# Substitutions in an antibody Fv against Brachionus replication protein A3

Target, Brachionus replication protein A3 (possibly one domain): MSESSAYIRVTGKMLDNYRGQNVCLIGKLNKLAGDQMSFEMTTPDEQQILVKLRAPTREMLSDIVEVYGSVDEKGNIVCMNYTTFEPSMYQNLDMDLYNETIRMAHQLPKHYIKA

Starting Fv: VH: QVQLQQSGPGLVKPSGTLSLTCAVSGASRIYLLHWSWVRQSPGRGLEWIGGIEFEDKKYYSPSLKSRVTMSVDQPKNQFSLHLTSVTAADTAVYYCARQLVKRVYWGQGTLVTVSS VL: DIQLTQSPSSLSVSVGDRVTITCRASQAIRQYLAWYQQKPGKAPKLLLYAASKRASGVPSRFSGSGSGTDFTLTISSLQPEDFATYYCQHNGSPTFFGGGTKVEIK

Predicted starting complex, target first:
């Protein structure tokens, strides 16, 4: 499928509210499964999230992963794409500010965005 | 922080079953996470026994595979090890663990002695 | 099955010495290798992961190198608290440990 999809940036605690929807979130890599078809990550708001891949990954050594995918019935992410970050790109990331920024963005009325 | 508290008998008769339980605090939904067991005997350093991965996939040490089972009890927030047909060679300190790429959490260790 | 062969099995050294411990895997494991330090009566402590990256709180005198099959742990200037047994580990599924290297005072 070459169609573009909109992805909603969320925190780990928001995932239960986004079942069946396309989301984007970041996390620190905890563990890659033995078959390399899934991995666990911890989000900035301290949620452990299982990410299911469409193909085995060779990239298990990155510290930060950004995931684009859909939320399944169990609250796991079925991954469409992911991006890894170099350690230097995240060393100044303020996780509390990141979480607050996302929460504030979700409180904004959508009609203000259209203006 | 994740904390691991082990329980189970420290003395097992030959040909019996070694059974240990690891209680988890500081994490919920443990069925989604990775858990493992490691042992260490005086004459043989560290030996990985097996692990439970995400989606209840289990990997066992090839040398112990025929005698080992592991399980997760999500309601009790515990995971367990069973090793059957034990001999004196199974005498060791047993650890439960959560082995992540950058961190490892260990239980306190349980000396299990196999003796008549 | 992957076998990890550590050498030497033991070392007799003095404070201030440079210590080198090797770990050889029976087949290529890329950088999926960790190093642990263990003192008597204690659970092992993670020193290095991904062959060369230090775990939190590990002093800079500990360094690691290698990829594929040949890996090295180096202690640049041994301190009194570094007398311990060191293990390499391939942290795949299944997981394997090396046989250990005991570093003791000369």
């Amino acid at each position: 499928m070459s169609e573009s999809s909109a992805y909603i940036r969320v925190t780990g605690k928001m995932l239960d509210n986004y079942r069946g929807q396309n989301v984007c979130l970041i996390g620190k890599l905890n563990k890659l499964a033995g078959d390399q078809m899934s991995f666990e990550m911890t989000t900035p708001d301290e949620q452990q999230i299982l990410v299911k891949l469409r193909a085995p990954t060779r990239e298990m050594l990155s510290d930060i992963v950004e995931v684009y995918g859909s939320v399944d019935e169990k609250g796991n992410i079925v991954c469409m794409n992911y991006t890894t970050f170099e350690p230097s790109m995240y060393q100044n990331l303020d996780m509390d500010l990141y979480n607050e920024t996302i929460r504030m963005a979700h409180q904004l009325p959508k009609h203000y965005i259209k203006a | 922080q994740v904390q691991l508290q082990q329980s189970g008998p420290g003395l097992v008769k030959p040909s019996g079953t070694l059974s240990l339980t690891c209680a988890v605090s500081g994490a919920s939904r443990i069925y989604l996470l990775h858990w493992s067991w490691v042992r260490q005997s005086p004459g043989r350093g560290l030996e990985w026994i097996g692990g439970i991965e995400f989606e209840d996939k289990k990997y066992y040490s090839p040398s112990l595979k025929s005698r080992v089972t592991m399980s997760v009890d999500q309601p009790k927030n515990q995971f367990s090890l069973h090793l059957t047909s034990v001999t004196a060679a199974d005498t060791a300190v047993y650890y439960c663990a959560r082995q992540l790429v950058k961190r490892v959490y260990w239980g306190q260790g349980t000396l299990v002695t196999v003796s008549s | 099955d992957i076998q990890l062969t550590q050498s030497p099995s033991s070392l007799s050294v003095s404070v201030g010495d440079r210590v080198t411990i090797t770990c050889r895997a029976s087949q290529a494991i890329r950088q999926y290798l960790a190093w642990y330090q263990q003192k008597p009566g204690k659970a092992p402590k993670l020193l290095l992961y991904a062959a060369s990256k230090r775990a939190s709180g590990v002093p800079s005198r500990f360094s690691g190198s290698g990829s594929g099959t040949d890996f090295t742990l180096t202690i640049s200037s041994l301190q009194p608290e570094d007398f311990a047994t060191y293990y390499c580990q391939h942290n795949g599924s299944p997981t394997f440990f090396g046989g250990g290297t005991k570093v003791e005072i000369k």

The site spanned target strands bearing Asn30, Lys31, Glu40 and Leu50, and loops around Gly34 and Met60. Initially, VH Phe54 lay across a patch including Lys31 and Leu50, VH Arg98 paired with Glu40, and VL covered Met60 and Leu61. Binder residues are marked VH or VL, unmarked residues are the target's, and numbering is sequential along each chain.

All structures and outcomes here came from computation, not experiment. Each variant was built from and compared with the reference, the best design so far.

1. VH K102R, in CDR-H3, improved predicted binding. The lysine had made no stable contact, whereas arginine rested against Lys28 and hydrogen-bonded to the Leu29 backbone. Its broad guanidinium group probably reached that backbone more readily. This variant became the reference.

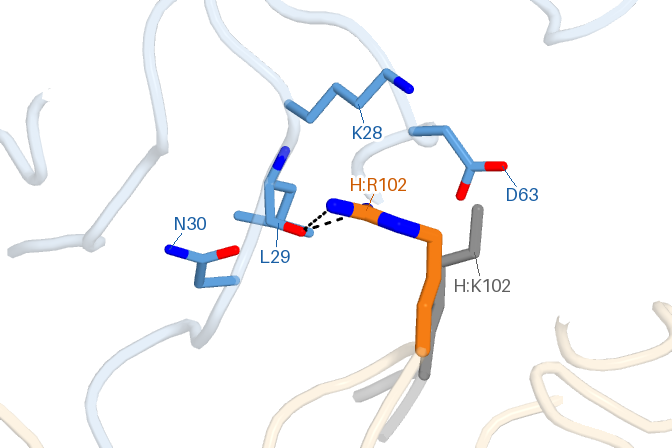
VH K102R near Lys28 and Leu29, with the old side chain gray, the new one orange and target residues blue. Here and below, any dashes link polar atoms that lie close in one sampled model; the description keeps to bonds found in a majority of the models.

2. VL K53R, in CDR-L2, left predicted binding unchanged. Where lysine had grazed Pro87, arginine packed against it and formed a salt bridge with Asp63. VH Leu33 lost contact with Gln48, perhaps offsetting the gain. The reference stayed.

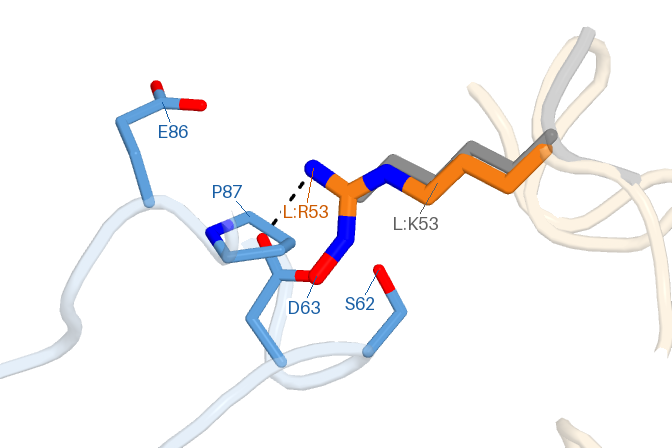
VL K53R near Asp63 and Pro87.

3. With VH L33A, R98M and V101L, the Fv was far less likely to bind, by the model. VH Leu33 had touched Glu40 and Gln48, VH Arg98 had paired with Glu40, and VH Val101 had bonded backbone to backbone with Asn30. Removing the salt bridge was a plausible cause, but the discarded variant had no reliable placement and no substitution was isolated.

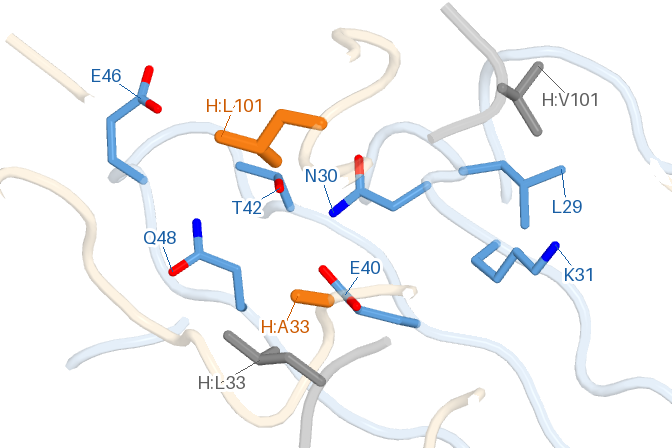
VH V101L and L33A, laid onto the reference pose near Asn30, Glu40 and Gln48.

4. VH H34Q, E53Y and F54Y made predicted binding much weaker and were dropped. The original residues had together covered Lys31, the Ala33–Gly34 loop and the surface extending to Leu50. The tyrosines may have crowded this patch, although the pose was too uncertain to tell.

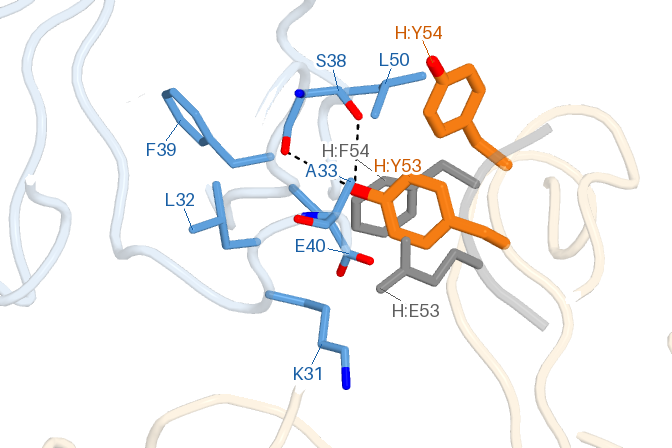
VH F54Y and E53Y near Lys31, Ala33 and Leu50.

5. After VH W35L, in CDR-H1, predicted affinity fell sharply. The tryptophan had no steady target contact, yet the variant could not be placed confidently. The contacts did not explain this, and the reference stood.

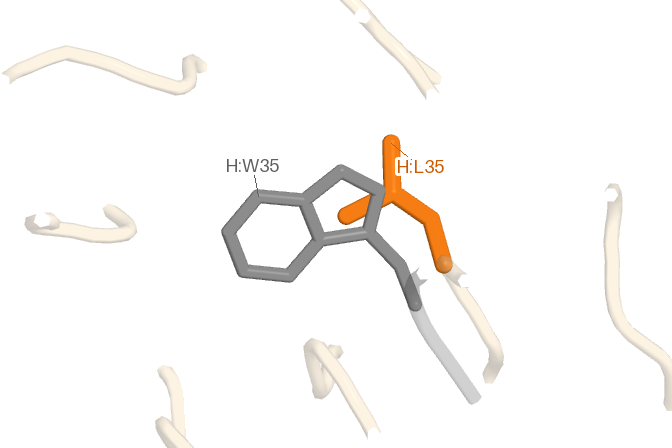
VH W35L, with no target residue close enough to draw.

6. VH L32V, F54P and V101T gave higher predicted affinity and were carried forward. VH Val32 packed against Leu50, which leucine had only brushed. VH Pro54 kept just Leu50 from phenylalanine's broad footprint, while VH His34 gained hydrogen bonds to Glu40, possibly using the vacated space. VH Thr101 retained the backbone pairing with Asn30 and added a bond through its hydroxyl. No single substitution could be credited.

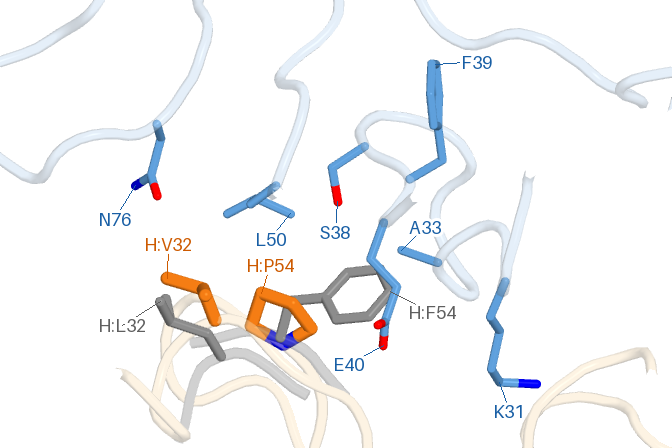
VH F54P and L32V near Glu40, Leu50 and Asn76.

7. VL T95Y, in CDR-L3, reduced predicted binding. Unlike threonine, tyrosine reached Lys31, packing and hydrogen-bonding there, and the VH Gln99 backbone also bonded to Lys31. However, VH Arg102 now lay near Lys28, and repulsion may have outweighed those gains. The reference was retained.

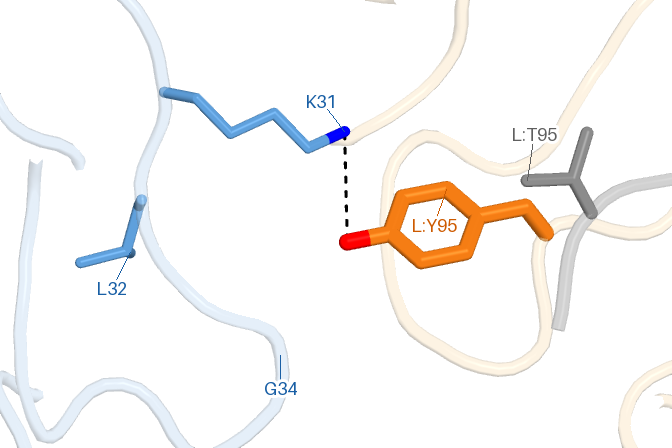
VL T95Y near Lys31, Leu32 and Gly34.

8. Predicted affinity held level with VL Y32M, in CDR-L1. In this reference the tyrosine only skimmed Arg58, and methionine found no lasting contact, so apparently little was lost. The substitution was not adopted.

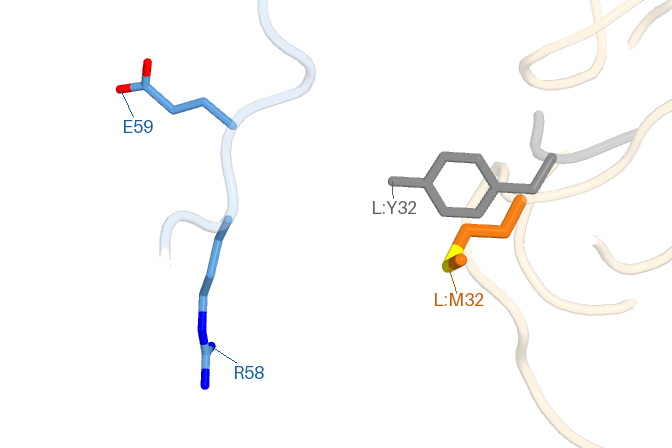
VL Y32M near Arg58 and Glu59.

9. VH Y59P lowered predicted affinity and was set aside. Tyrosine's faint contact with Gly34 and Asp35 disappeared, VH Glu53 lost its hold on Ala33 and Gly34, and VH Val32 left Leu50. Proline restricts the backbone and may have distorted CDR-H2.

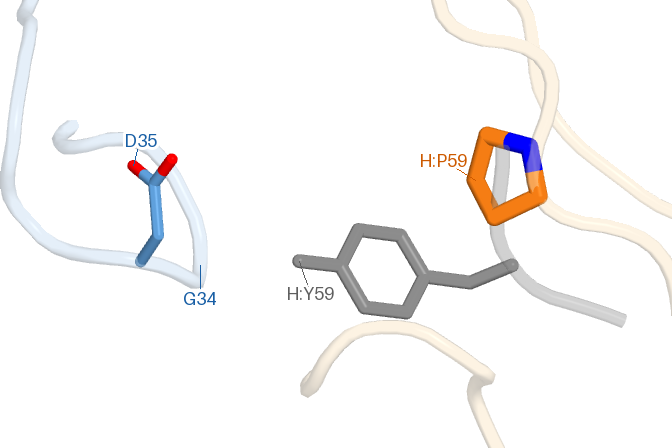
VH Y59P near Gly34 and Asp35.

10. Combining VH R29A, Y59S and T101S with VL Y32V greatly reduced predicted binding. VH Arg29 had hydrogen-bonded to Asn76 and the Lys74 backbone, which alanine's side chain cannot do. VH Thr101 had held Asn30, while both tyrosines had been marginal. No dependable pose emerged to show which loss mattered, and the reference remained.

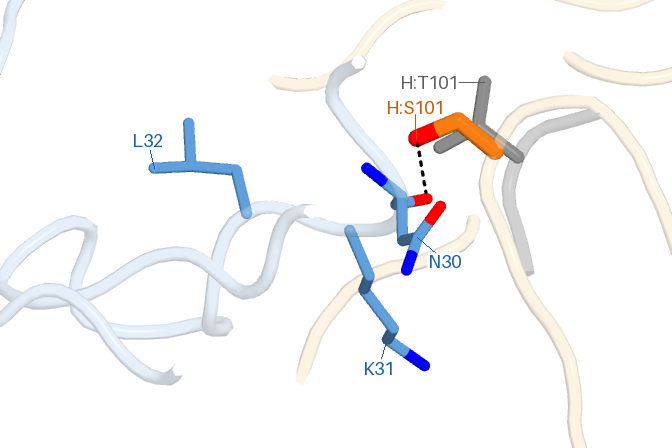
VH T101S near Asn30 and Lys31.

11. With VL I29N, in CDR-L1, predicted binding was stronger. Neither side chain steadily touched the target, but the VL Asn91 backbone gained a hydrogen bond to Lys31, suggesting an indirect effect on loop shape. This became the reference.

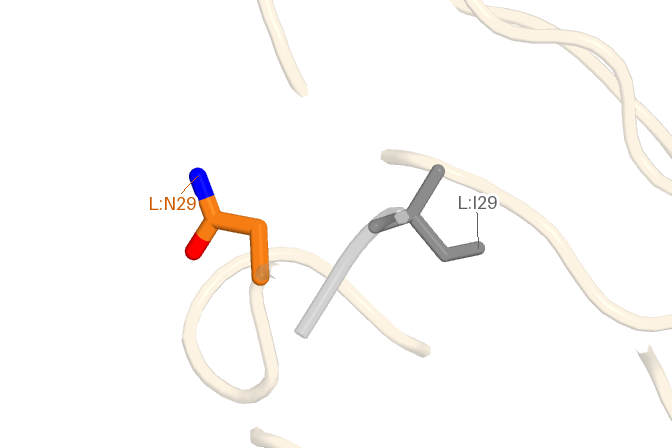
VL I29N, with no target residue near enough to show.

12. VH W35L and R102N, together with VL P94F and T95Y, raised predicted affinity, and all were kept. VL Tyr95 packed against Lys31, while VH Leu35 and VL Phe94 made no stable contact. VH Asn102 gave up arginine's bonds to Leu29 and Asp63. Elsewhere, VH Glu55 gained a salt bridge with Lys74, and VH Val32 reached Gln48. VH W35L and VL T95Y had each been unfavorable alone, so their effects apparently depended on the surrounding sequence.

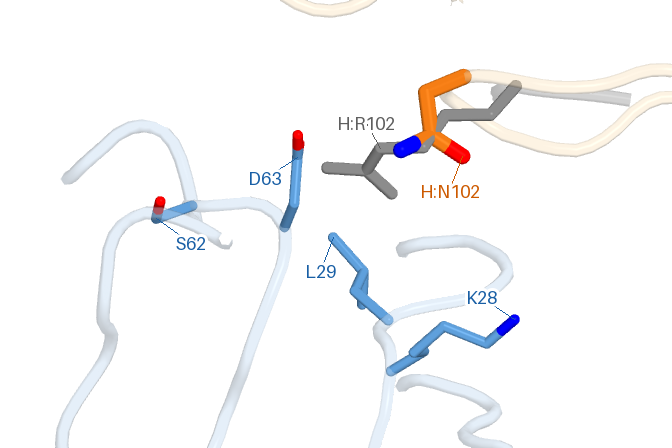
VH R102N near Lys28, Leu29 and Asp63.

13. VL R30L, in CDR-L1, made no clear difference to predicted binding. Both residues lay against Met60, suggesting that nonpolar contact mattered more there than charge. The reference kept arginine.

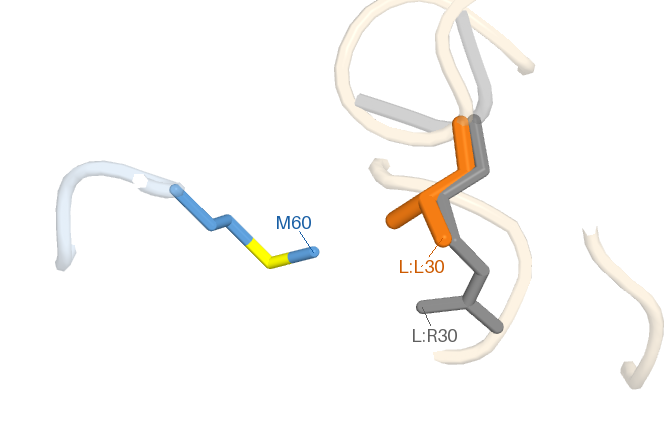
VL R30L beside Met60.

14. Predicted affinity fell with VL Y95W. Tryptophan lost tyrosine's contact with Lys31, and VH His34 lost its hydrogen bonds to Glu40, despite new packing elsewhere. The larger ring may have shifted the interface, and it was not retained.

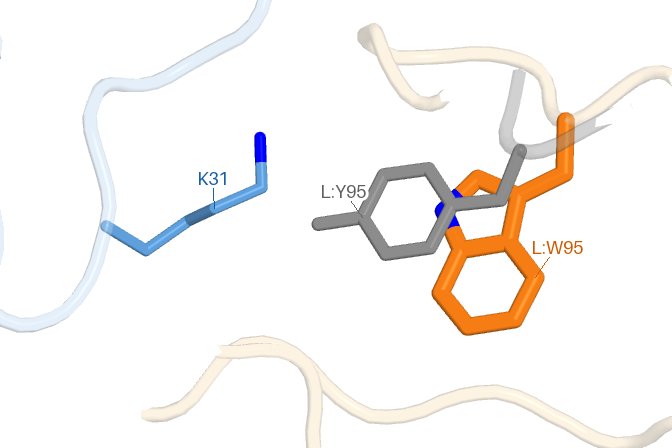
VL Y95W beside Lys31.

15. VH E55Q and R103S, with VL N91G and G92R, weakened predicted binding and were dropped. Neutral VH Gln55 still touched Leu50 but lost the salt bridges to Lys52 and Lys74. VH Ser103 lacked arginine's hydrogen bonds to Leu29 and Asn30, and both VL positions lost their backbone bonds to Lys31. Any of these losses could have contributed.

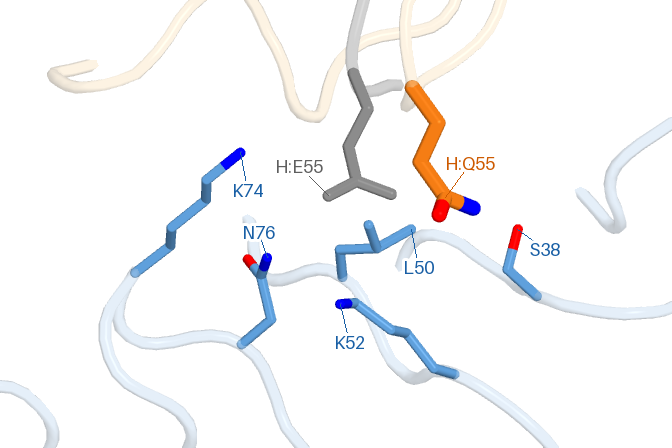
VH E55Q near Leu50, Lys52 and Lys74.

Variant 12 was the best overall, with a confidently modelled interface and far stronger predicted binding than the start. It carried VH L32V, W35L, F54P, V101T and K102N, plus VL I29N, P94F and T95Y.

Final Fv: VH: QVQLQQSGPGLVKPSGTLSLTCAVSGASRIYVLHLSWVRQSPGRGLEWIGGIEPEDKKYYSPSLKSRVTMSVDQPKNQFSLHLTSVTAADTAVYYCARQLTNRVYWGQGTLVTVSS VL: DIQLTQSPSSLSVSVGDRVTITCRASQANRQYLAWYQQKPGKAPKLLLYAASKRASGVPSRFSGSGSGTDFTLTISSLQPEDFATYYCQHNGSFYFFGGGTKVEIK

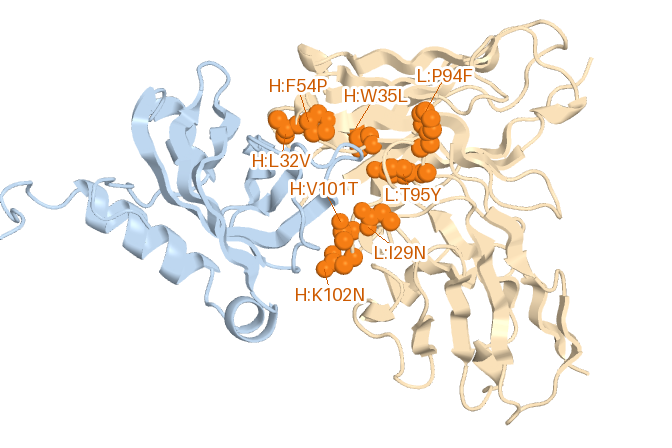
The final complex, with the target pale blue, the binder pale orange and side chains differing from the start as orange spheres.

The predictions favored a binder that hydrogen-bonded along the Leu29–Lys31 strand, through a small hydroxyl residue at VH 101, arginine at VH 103 and the backbone of VL 91 and 92. Complementary polar groups surrounded this strand: VH His34 and Arg98 met Glu40, acidic VH Glu55 met Lys52 and Lys74, and VH Arg29 reached Asn76. Compact nonpolar residues at VH 32 and 54 covered Leu50, and tyrosine at VL 95 rested on Lys31. Most of these preferences were inferred from grouped substitutions.

The predictions disfavored proline at VH 59, tryptophan at VL 95, and combinations that removed those polar partners or put tyrosines at VH 53 and 54. A new contact did not guarantee higher predicted affinity, so each substitution was best judged against the whole interface.